Nanobody mutations against a bacterial acylphosphatase

Target acylphosphatase: MNKELNLNISGRVQGVYFRVYAEKEANKLGLNGYVKNEGDGSVSIVAQGNKDKLDLFFEWAKHGPNMAYVKKIKMTLKDTKKDYKNFTIIY

Starting nanobody (both chains are numbered sequentially): QVQLQESGGGLVQAGGSLRLSCAASGHTDSIIIMGWFRQAPGKEREFVGAIPTQIGSKSYADSVKDRFTISRDNAKNTVYLEMNNLKPEDTAVYYCAAAEDWDRAISRPPNWDYWGQGTQVTVSS

The predicted pose of the binder on its target:
């Protein structure tokens, strides 16, 4: 029933509060996992939860917060193996 | 390696309904979203609606949101566009399209991988 959505998002996505808004959206939807800035300028997200909630999270993530510009998305959806207990920003 | 074939277009009076179909064939396993675009004479092609295959939600242009419904039959690799309460301004060639990655699907303007040849919808007053 629970799925895991893995995203790597590129574009103007760091320095625009992407991680803060991703945490807000994930908590609103009851999703667990994490969000992290990557050294190459991208943002990585792991979100776990109900498929319907992951669909809504993805719809947000395609655009991100207002100041973001999402140019590329790498996406994987699979069954969960490791259970996260909350959604965290990793620095 | 994907072919898209639309059907269901035609002439209808204002207020009427039509159902468009788009059958996908070939190497369809890699498709992540299918959708509909339309182009009226003298206008640019515009987004109508889309349905993802794996992740995400249906989406619609504001102009059609409460009148059109997109759906998908996974077993047949077919997407439908139910058009209700049709108006003369809905007159256009309707194109089915599909994309294999999100980079192309989210681009502005859309740069989807595969396109049908289009089906004419004409709504008379």
């Amino acid at each position: 029933m629970n799925k895991e959505l893995n995203l790597n998002i590129s574009g103007r996505v760091q320095g625009v509060y992407f991680r803060v808004y991703a945490e807000k959206e994930a908590n609103k939807l009851g999703l667990n996992g994490y969000v992290k800035n990557e050294g190459d300028g991208s943002v990585s997200i792991v979100a776990q939860g109900n498929k319907d909630k992951l669909d809504l999270f993805f719809e947000w993530a395609k655009h991100g917060p207002n100041m973001a510009y999402v140019k590329k998305i790498k996406m994987t959806l699979k069954d969960t193996k490791k259970d996260y207990k909350n959604f965290t920003i990793i620095y | 390696q994907v072919q898209l074939q639309e059907s269901g277009g035609g002439l209808v009076q204002a207020g009427g309904s039509l159902r468009l179909s788009c059958a996908a064939s070939g190497h369809t396993d890699s498709i992540i979203i299918m959708g509909w675009f339309r182009q009226a004479p003298g206008k640019e092609r515009e987004f109508v609606g889309a349905i993802p295959t794996q992740i995400g939600s249906k989406s619609y242009a504001d102009s059609v949101k409460d009148r059109f419904t997109i759906s998908r039959d996974n077993a047949k690799n077919t997407v439908y566009l139910e058009m209700n309460n049709l108006k003369p301004e809905d007159t256009a060639v309707y194109y089915c399209a599909a994309a294999e990655d999100w980079d192309r699907a989210i681009s502005r303007p859309p740069n989807w991988d595969y396109w049908g040849q289009g089906t004419q919808v004409t709504v008379s007053s």

Every structure and outcome here is computed, and none is measured.

1. Binder Ile32 has no steady target contact, while Asp103 touches target Lys72 and hydrogen-bonds to the Ile73 backbone. Are p.Ile32Val and p.Asp103Ser likely to make the binder stickier? Yes, likely stickier, and this becomes the parent sequence. Ser103 keeps both contacts, and binder Trp102 gains target Met75. Improved packing may explain the gain, though neither mutation is isolated.

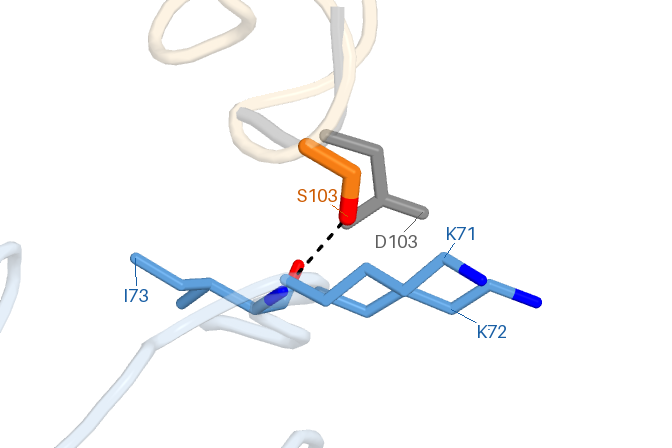
p.Asp103Ser near target Lys72 and Ile73, with the old side chain gray, the new orange and target residues blue. Dashes in these pictures mark polar contacts in a single prediction; the text follows the consensus of the predictions, so the two can differ.

2. Binder Ile55 nestles among target Leu5, Lys51, Leu54, Asp55, Phe58 and Met75; Gly56's backbone hydrogen-bonds to target Asp55; Ser103 meets target Lys72 and Ile73. How does a candidate with p.Ile55Phe, p.Gly56Thr and p.Ser103Asp fare against the parent sequence? It is predicted to fare far worse. No reliable pose emerges, perhaps because larger residues crowd this CDR2 loop.

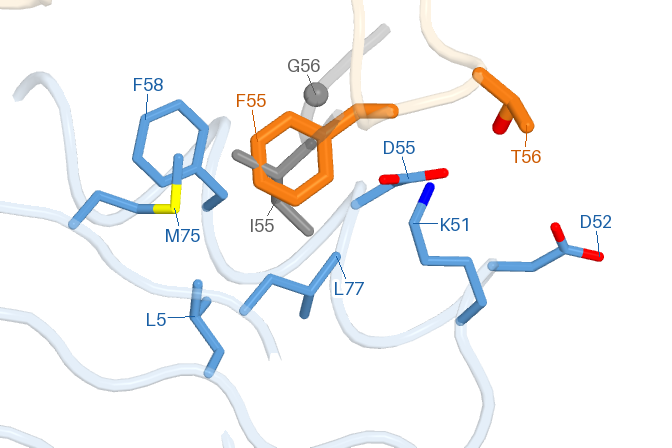
p.Ile55Phe and p.Gly56Thr laid onto the parent's pose, near target Leu5, Asp55 and Phe58.

3. The backbones of binder Gln54 and Gly56 hydrogen-bond to target Lys51 and Asp55, respectively. Do p.Gln54Lys and p.Gly56Asn help, hurt or do neither? They are predicted to hurt greatly. The binder cannot be confidently placed, so contacts offer no explanation.

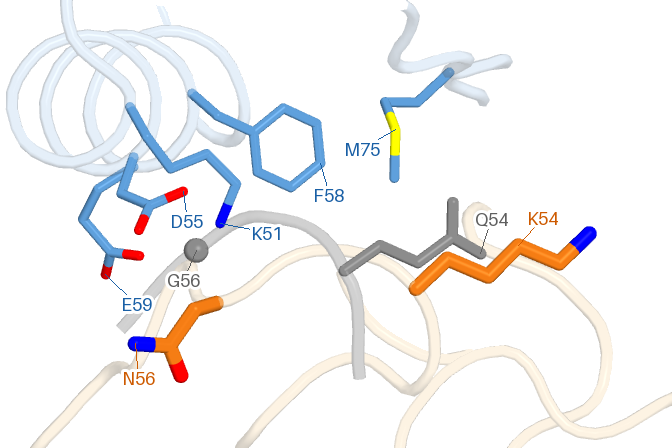
p.Gln54Lys and p.Gly56Asn near target Lys51, Asp55 and Phe58.

4. Binder Pro52 lacks steady contacts, Gly56 bonds to target Asp55, and Ile106 touches target Lys62, Val70 and Ile73. Should p.Pro52Val, p.Gly56Asn and p.Ile106Pro tighten binding? No, they likely weaken it. Val52 reaches target Phe58, but Pro106 disengages and binder Ser57 loses target Glu59. The pose shifts, possibly because the glycine and proline changes reshape the loops.

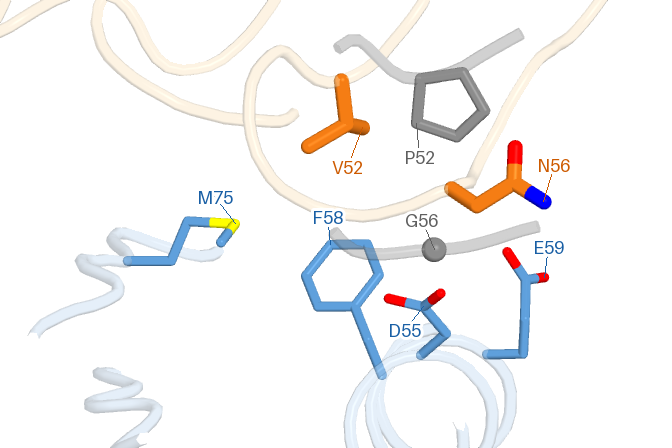
p.Gly56Asn and p.Pro52Val near target Asp55, Phe58 and Glu59.

5. Binder Gln54 bonds to target Lys51, Ser103 meets target Lys72 and Ile73, and Pro110 has no steady partner. How do p.Gln54Lys, p.Ser103Asp and p.Pro110Glu fare? They fare better in the prediction and carry forward. Lys54 adds target Leu77, while Glu110 makes no steady contact. Asp103 forms salt bridges with target Lys71 and Lys72, and binder Asp101 with target Lys74. Charge pairing along this lysine-rich strand plausibly helps.

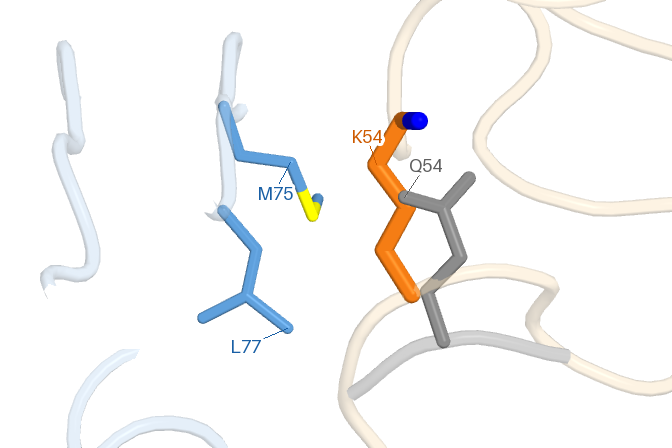
p.Gln54Lys beside target Met75 and Leu77.

6. Binder Lys54 contacts target Lys51 and Leu77, and Gly56 bonds to target Asp55. Are p.Lys54Gln and p.Gly56Leu helpful, harmful or neutral? Very harmful, as modelled. Leu56 keeps its backbone bond, but Gln54 loses target Lys51, and binder Ile55 loses target Lys51 and Leu54. A side chain at 56 may lever the loop away from the target helix.

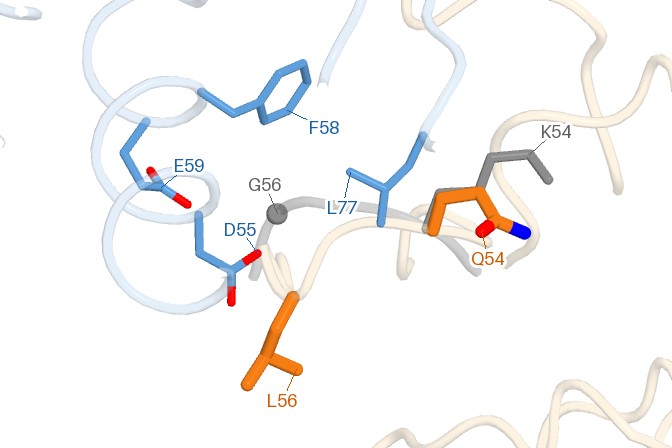
p.Gly56Leu and p.Lys54Gln near target Asp55, Phe58 and Leu77.

7. Binder Ile55 touches target Leu5, Lys51, Leu54, Asp55 and Phe58; Asp101 touches target Lys72 and pairs with Lys74. Are p.Ile55Val and p.Asp101Glu likely to improve the grip? Yes, binding is expected to strengthen, and this becomes the parent sequence. Val55 trades target Asp55 for Leu77, and Glu101 forms salt bridges with both lysines. Valine's compact hydrophobic shape, glutamate's longer reach, or both may be responsible.

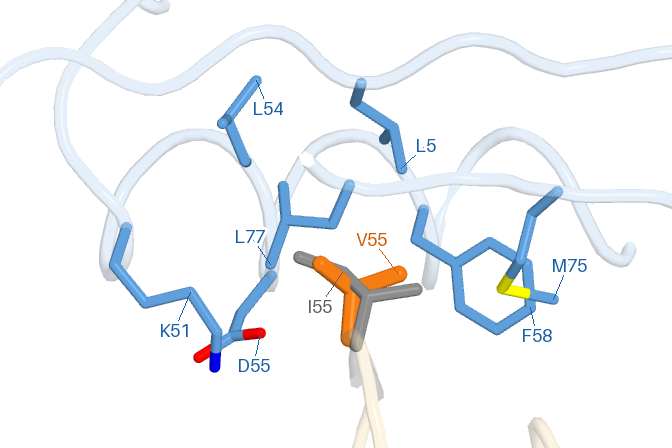
p.Ile55Val among target Leu5, Leu54, Phe58 and Leu77.

8. Binder Lys54 contacts target Lys51, Met75 and Leu77, and Ser57 bonds to target Glu59. Binder Arg104 lies against target Tyr69 and Lys71, bonding to the Val70 and Lys71 backbones. How do p.Lys54His, p.Ser57Asn and p.Arg104Ser fare? Worse, by prediction. His54 exchanges target Met75 for Thr76, Asn57 retains its bond, and Ser104 loses target Val70. Those losses may outweigh serine's new hydrogen bonds to target Tyr69 and Lys71.

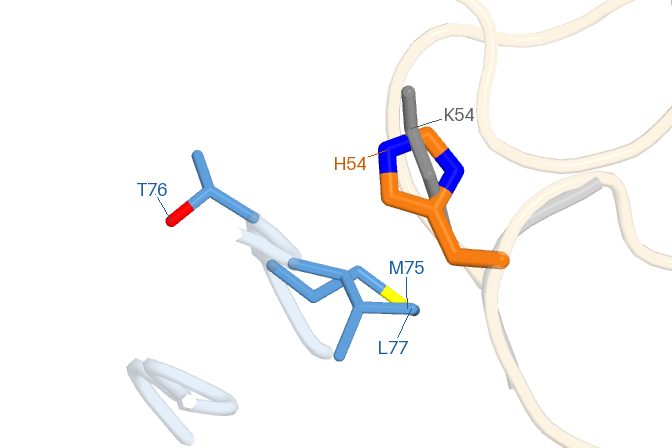
p.Lys54His beside target Met75, Thr76 and Leu77.

9. Binder Val55 occupies the hydrophobic patch around target Leu54 and Phe58, and Gly56 bonds to target Asp55. Do p.Val55Pro and p.Gly56Arg help, hurt or change nothing? They are computed to hurt badly. No dependable pose results; adding proline while removing glycine may restrict the backbone too much.

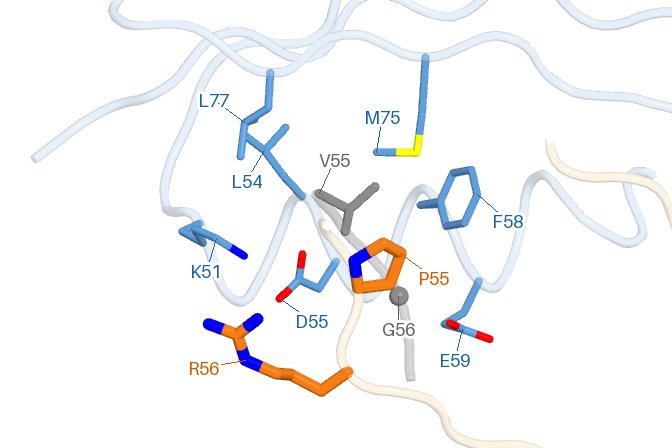
p.Val55Pro and p.Gly56Arg near target Leu54, Asp55 and Phe58.

10. Binder Val55 sits in that patch, while Trp102 rests against target Phe58, Lys62 and Ile73, sharing a backbone hydrogen bond with the last. Should p.Val55Tyr and p.Trp102Val make the binder stickier? No, likely far less sticky. Its placement becomes uncertain. Tyrosine may overfill one site while valine underfills the other.

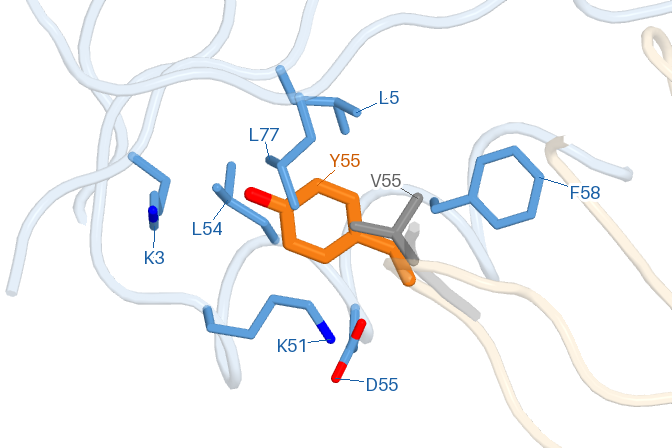
p.Val55Tyr laid onto the parent's pose, near target Leu5, Leu54 and Phe58.

11. Binder Glu101 pairs with target Lys72 and Lys74, and Arg104 contacts target Tyr69, Val70 and Lys71. How does a candidate with p.Glu101Ala and p.Arg104Met compare? It is predicted to fare worse. Both new residues touch the strand, but the two salt bridges and the bond to target Val70 disappear, suggesting that packing alone cannot replace them.

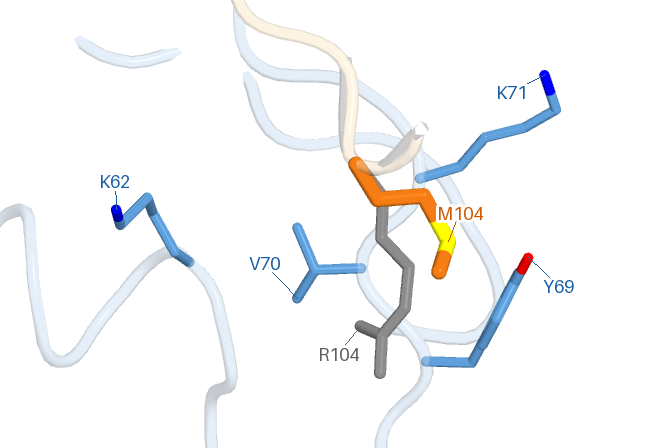
p.Arg104Met beside target Tyr69, Val70 and Lys71.

12. Binder Gly56 bonds to target Asp55, and Arg104 spans target Tyr69 to Lys71. How would you rate p.Gly56Leu with p.Arg104Asp? The pair is expected to hurt greatly. Asp104 gains a salt bridge to target Lys71 but loses Val70. Binder Val55 loses target Lys51 and Leu54, and binder Arg72 approaches the like-charged target Lys51. Poorer seating on the helix probably contributes.

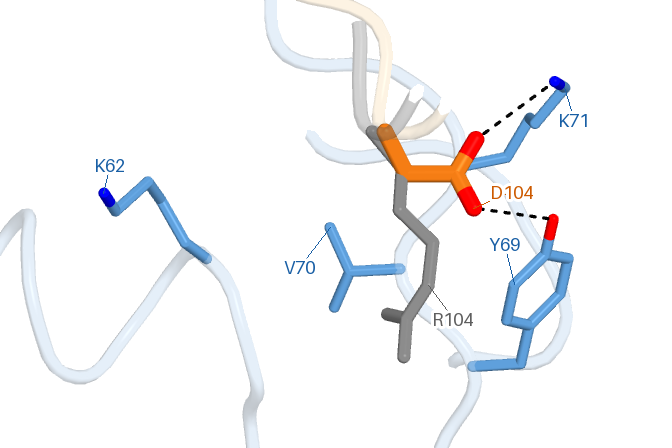
p.Arg104Asp beside target Tyr69, Val70 and Lys71.

13. Binder Gly56 bonds to target Asp55, Glu101 pairs with target Lys72 and Lys74, and Asp103 with target Lys72. Are p.Gly56Arg, p.Glu101Phe and p.Asp103Phe likely to strengthen binding? No, they likely weaken it. Arg56 forms salt bridges with target Asp52 and Asp55, but the phenylalanines merely touch the lysines, and binder Val55 loses target Lys51, Leu54 and Leu77. The new charge pairs apparently cannot compensate.

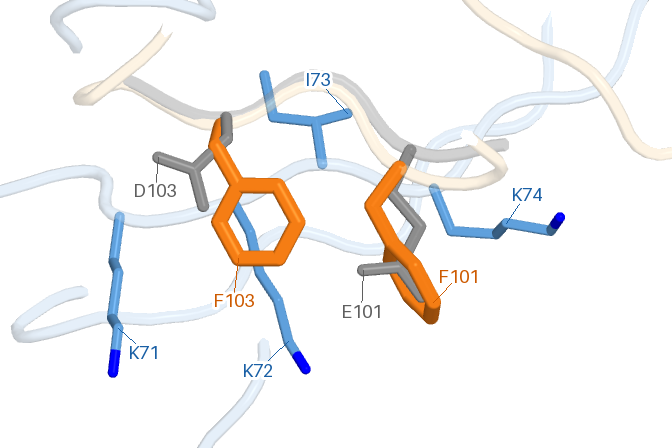
p.Glu101Phe and p.Asp103Phe along target Lys71 to Lys74.

14. Binder Lys54 contacts target Lys51, Met75 and Leu77; Trp102 meets target Phe58, Lys62 and Ile73. How do p.Lys54Leu and p.Trp102Tyr fare? Worse, as computed. All those contacts persist and Leu54 adds target Thr76, so the contacts do not explain the decline. Tyrosine's smaller ring might cover the surface less fully.

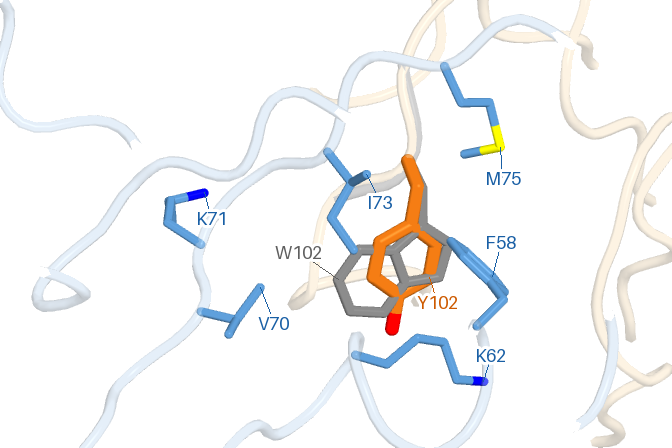
p.Trp102Tyr among target Phe58, Lys62 and Ile73.

15. Binder Ser57's backbone bonds to target Glu59, and Asp103 pairs with target Lys72. Are p.Ser57Lys and p.Asp103Tyr helpful, harmful or neutral? About neutral in the prediction, so the parent sequence stays. Lys57 keeps the bond and adds packing against target Glu59; Tyr103 touches target Lys72 without a salt bridge. That bridge may be dispensable, or the mutations may offset each other.

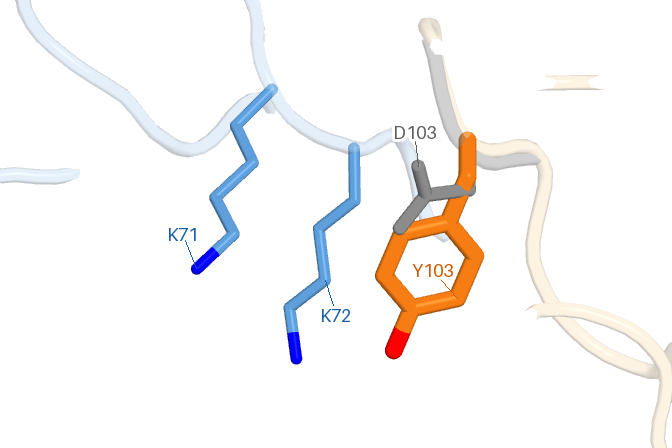
p.Asp103Tyr beside target Lys71 and Lys72.

16. Binder Ile33 and, by now, Ile106 lack steady contacts, while Gly56 bonds to target Asp55. Should p.Ile33Val, p.Gly56Asn and p.Ile106Pro make the binder stickier? No, likely less sticky. Asn56 keeps the bond, yet binder Val55 loses target Lys51, Leu54 and Leu77, again suggesting that replacing glycine unseats its neighbor.

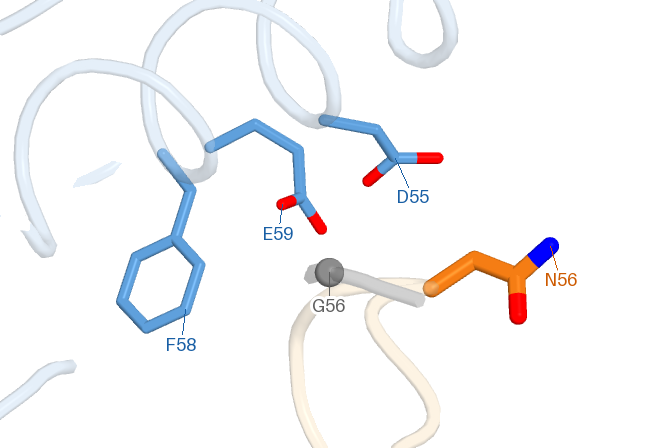
p.Gly56Asn beside target Asp55, Phe58 and Glu59.

17. Binder Gly56 bonds to target Asp55, and Arg104 engages target Tyr69, Val70 and Lys71. How do p.Gly56Tyr and p.Arg104Leu fare? They are predicted to fare far worse. Leucine's side chain cannot hydrogen-bond to target Val70, and binder Val55 again loses target Lys51, Leu54 and Leu77. Both loops probably suffer.

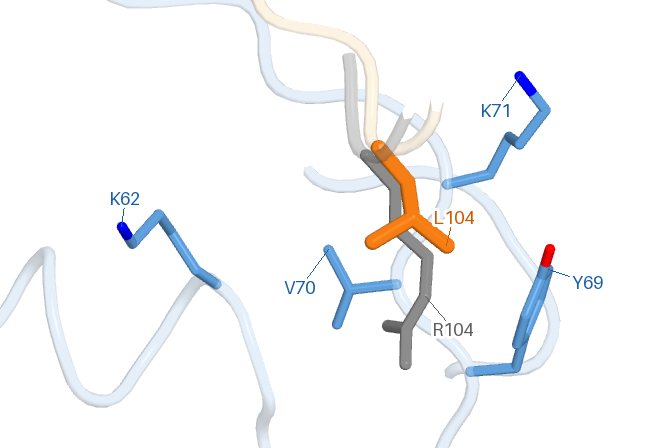
p.Arg104Leu beside target Tyr69, Val70 and Lys71.

18. Binder Val32 now touches target Met75, and Gly56 bonds to target Asp55. Do p.Val32Tyr and p.Gly56Ala help, hurt or do neither? They hurt severely, as modelled. Tyr32 adds target Phe58, but Ala56 only grazes target Asp55, and binder Val55 loses target Leu5, Lys51 and Leu54. Even a methyl at 56 may be too much, though the bulky tyrosine could also displace the loop.

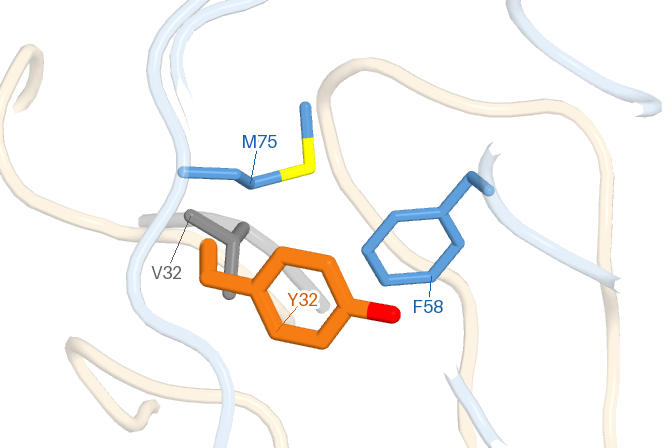
p.Val32Tyr beside target Phe58 and Met75.

19. Binder Val32 touches target Met75, and Lys54 contacts target Lys51, Met75 and Leu77. Are p.Val32Met and p.Lys54Ile likely to tighten binding? No, it is likely much weaker. Met32 adds target Lys74, Ile54 keeps its partners, and binder Val55 trades target Leu77 for Asp55 and Met75. These modest changes do not readily explain so large a drop.

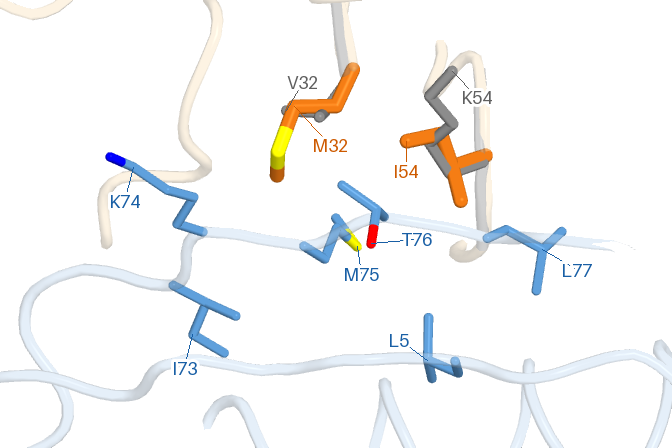
p.Lys54Ile and p.Val32Met near target Lys74, Met75 and Leu77.

The best design is candidate 7, predicted to be far better than the start. Its net mutations are p.Ile32Val, p.Gln54Lys, p.Ile55Val, p.Asp101Glu and p.Pro110Glu, giving: QVQLQESGGGLVQAGGSLRLSCAASGHTDSIVIMGWFRQAPGKEREFVGAIPTKVGSKSYADSVKDRFTISRDNAKNTVYLEMNNLKPEDTAVYYCAAAEEWDRAISRPENWDYWGQGTQVTVSS

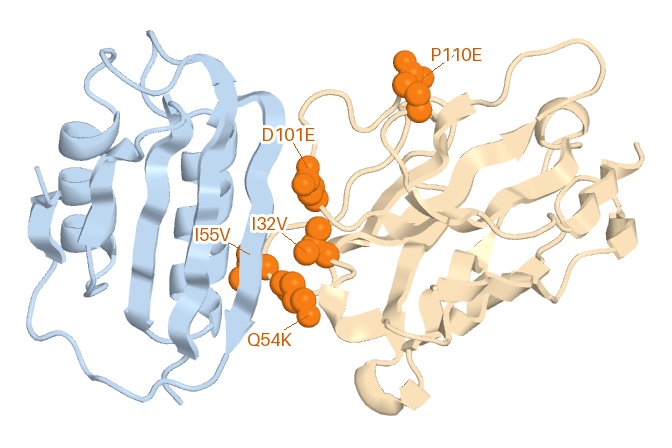
The final complex, with the target pale blue, the binder pale orange and side chains that differ from the start as orange spheres.

In CDR2, the predictions favor a compact hydrophobic Val55 against target Leu5, Leu54, Phe58 and Leu77. Around it, binder Lys54, Gly56 and Ser57 offer backbone hydrogen bonds to the target helix at Lys51, Asp55 and Glu59. Binder Lys54 and the small Val32 of CDR1 also cover target Met75.

In CDR3, they favor acidic Glu101 for target Lys72 and Lys74, broad aromatic Trp102 for target Phe58, Lys62 and Ile73, and long, hydrogen-bonding Arg104 for target Tyr69 to Lys71. Binder positions 57 and 103 appear more tolerant.

Although mutations always come in combination, the predictions argue most consistently against replacing binder Gly56, since every candidate that does so fares worse. They also disfavor aromatics or proline at 55, bulk at 32, smaller residues at 102, and giving up Lys54, Arg104 or the negative charge at 101.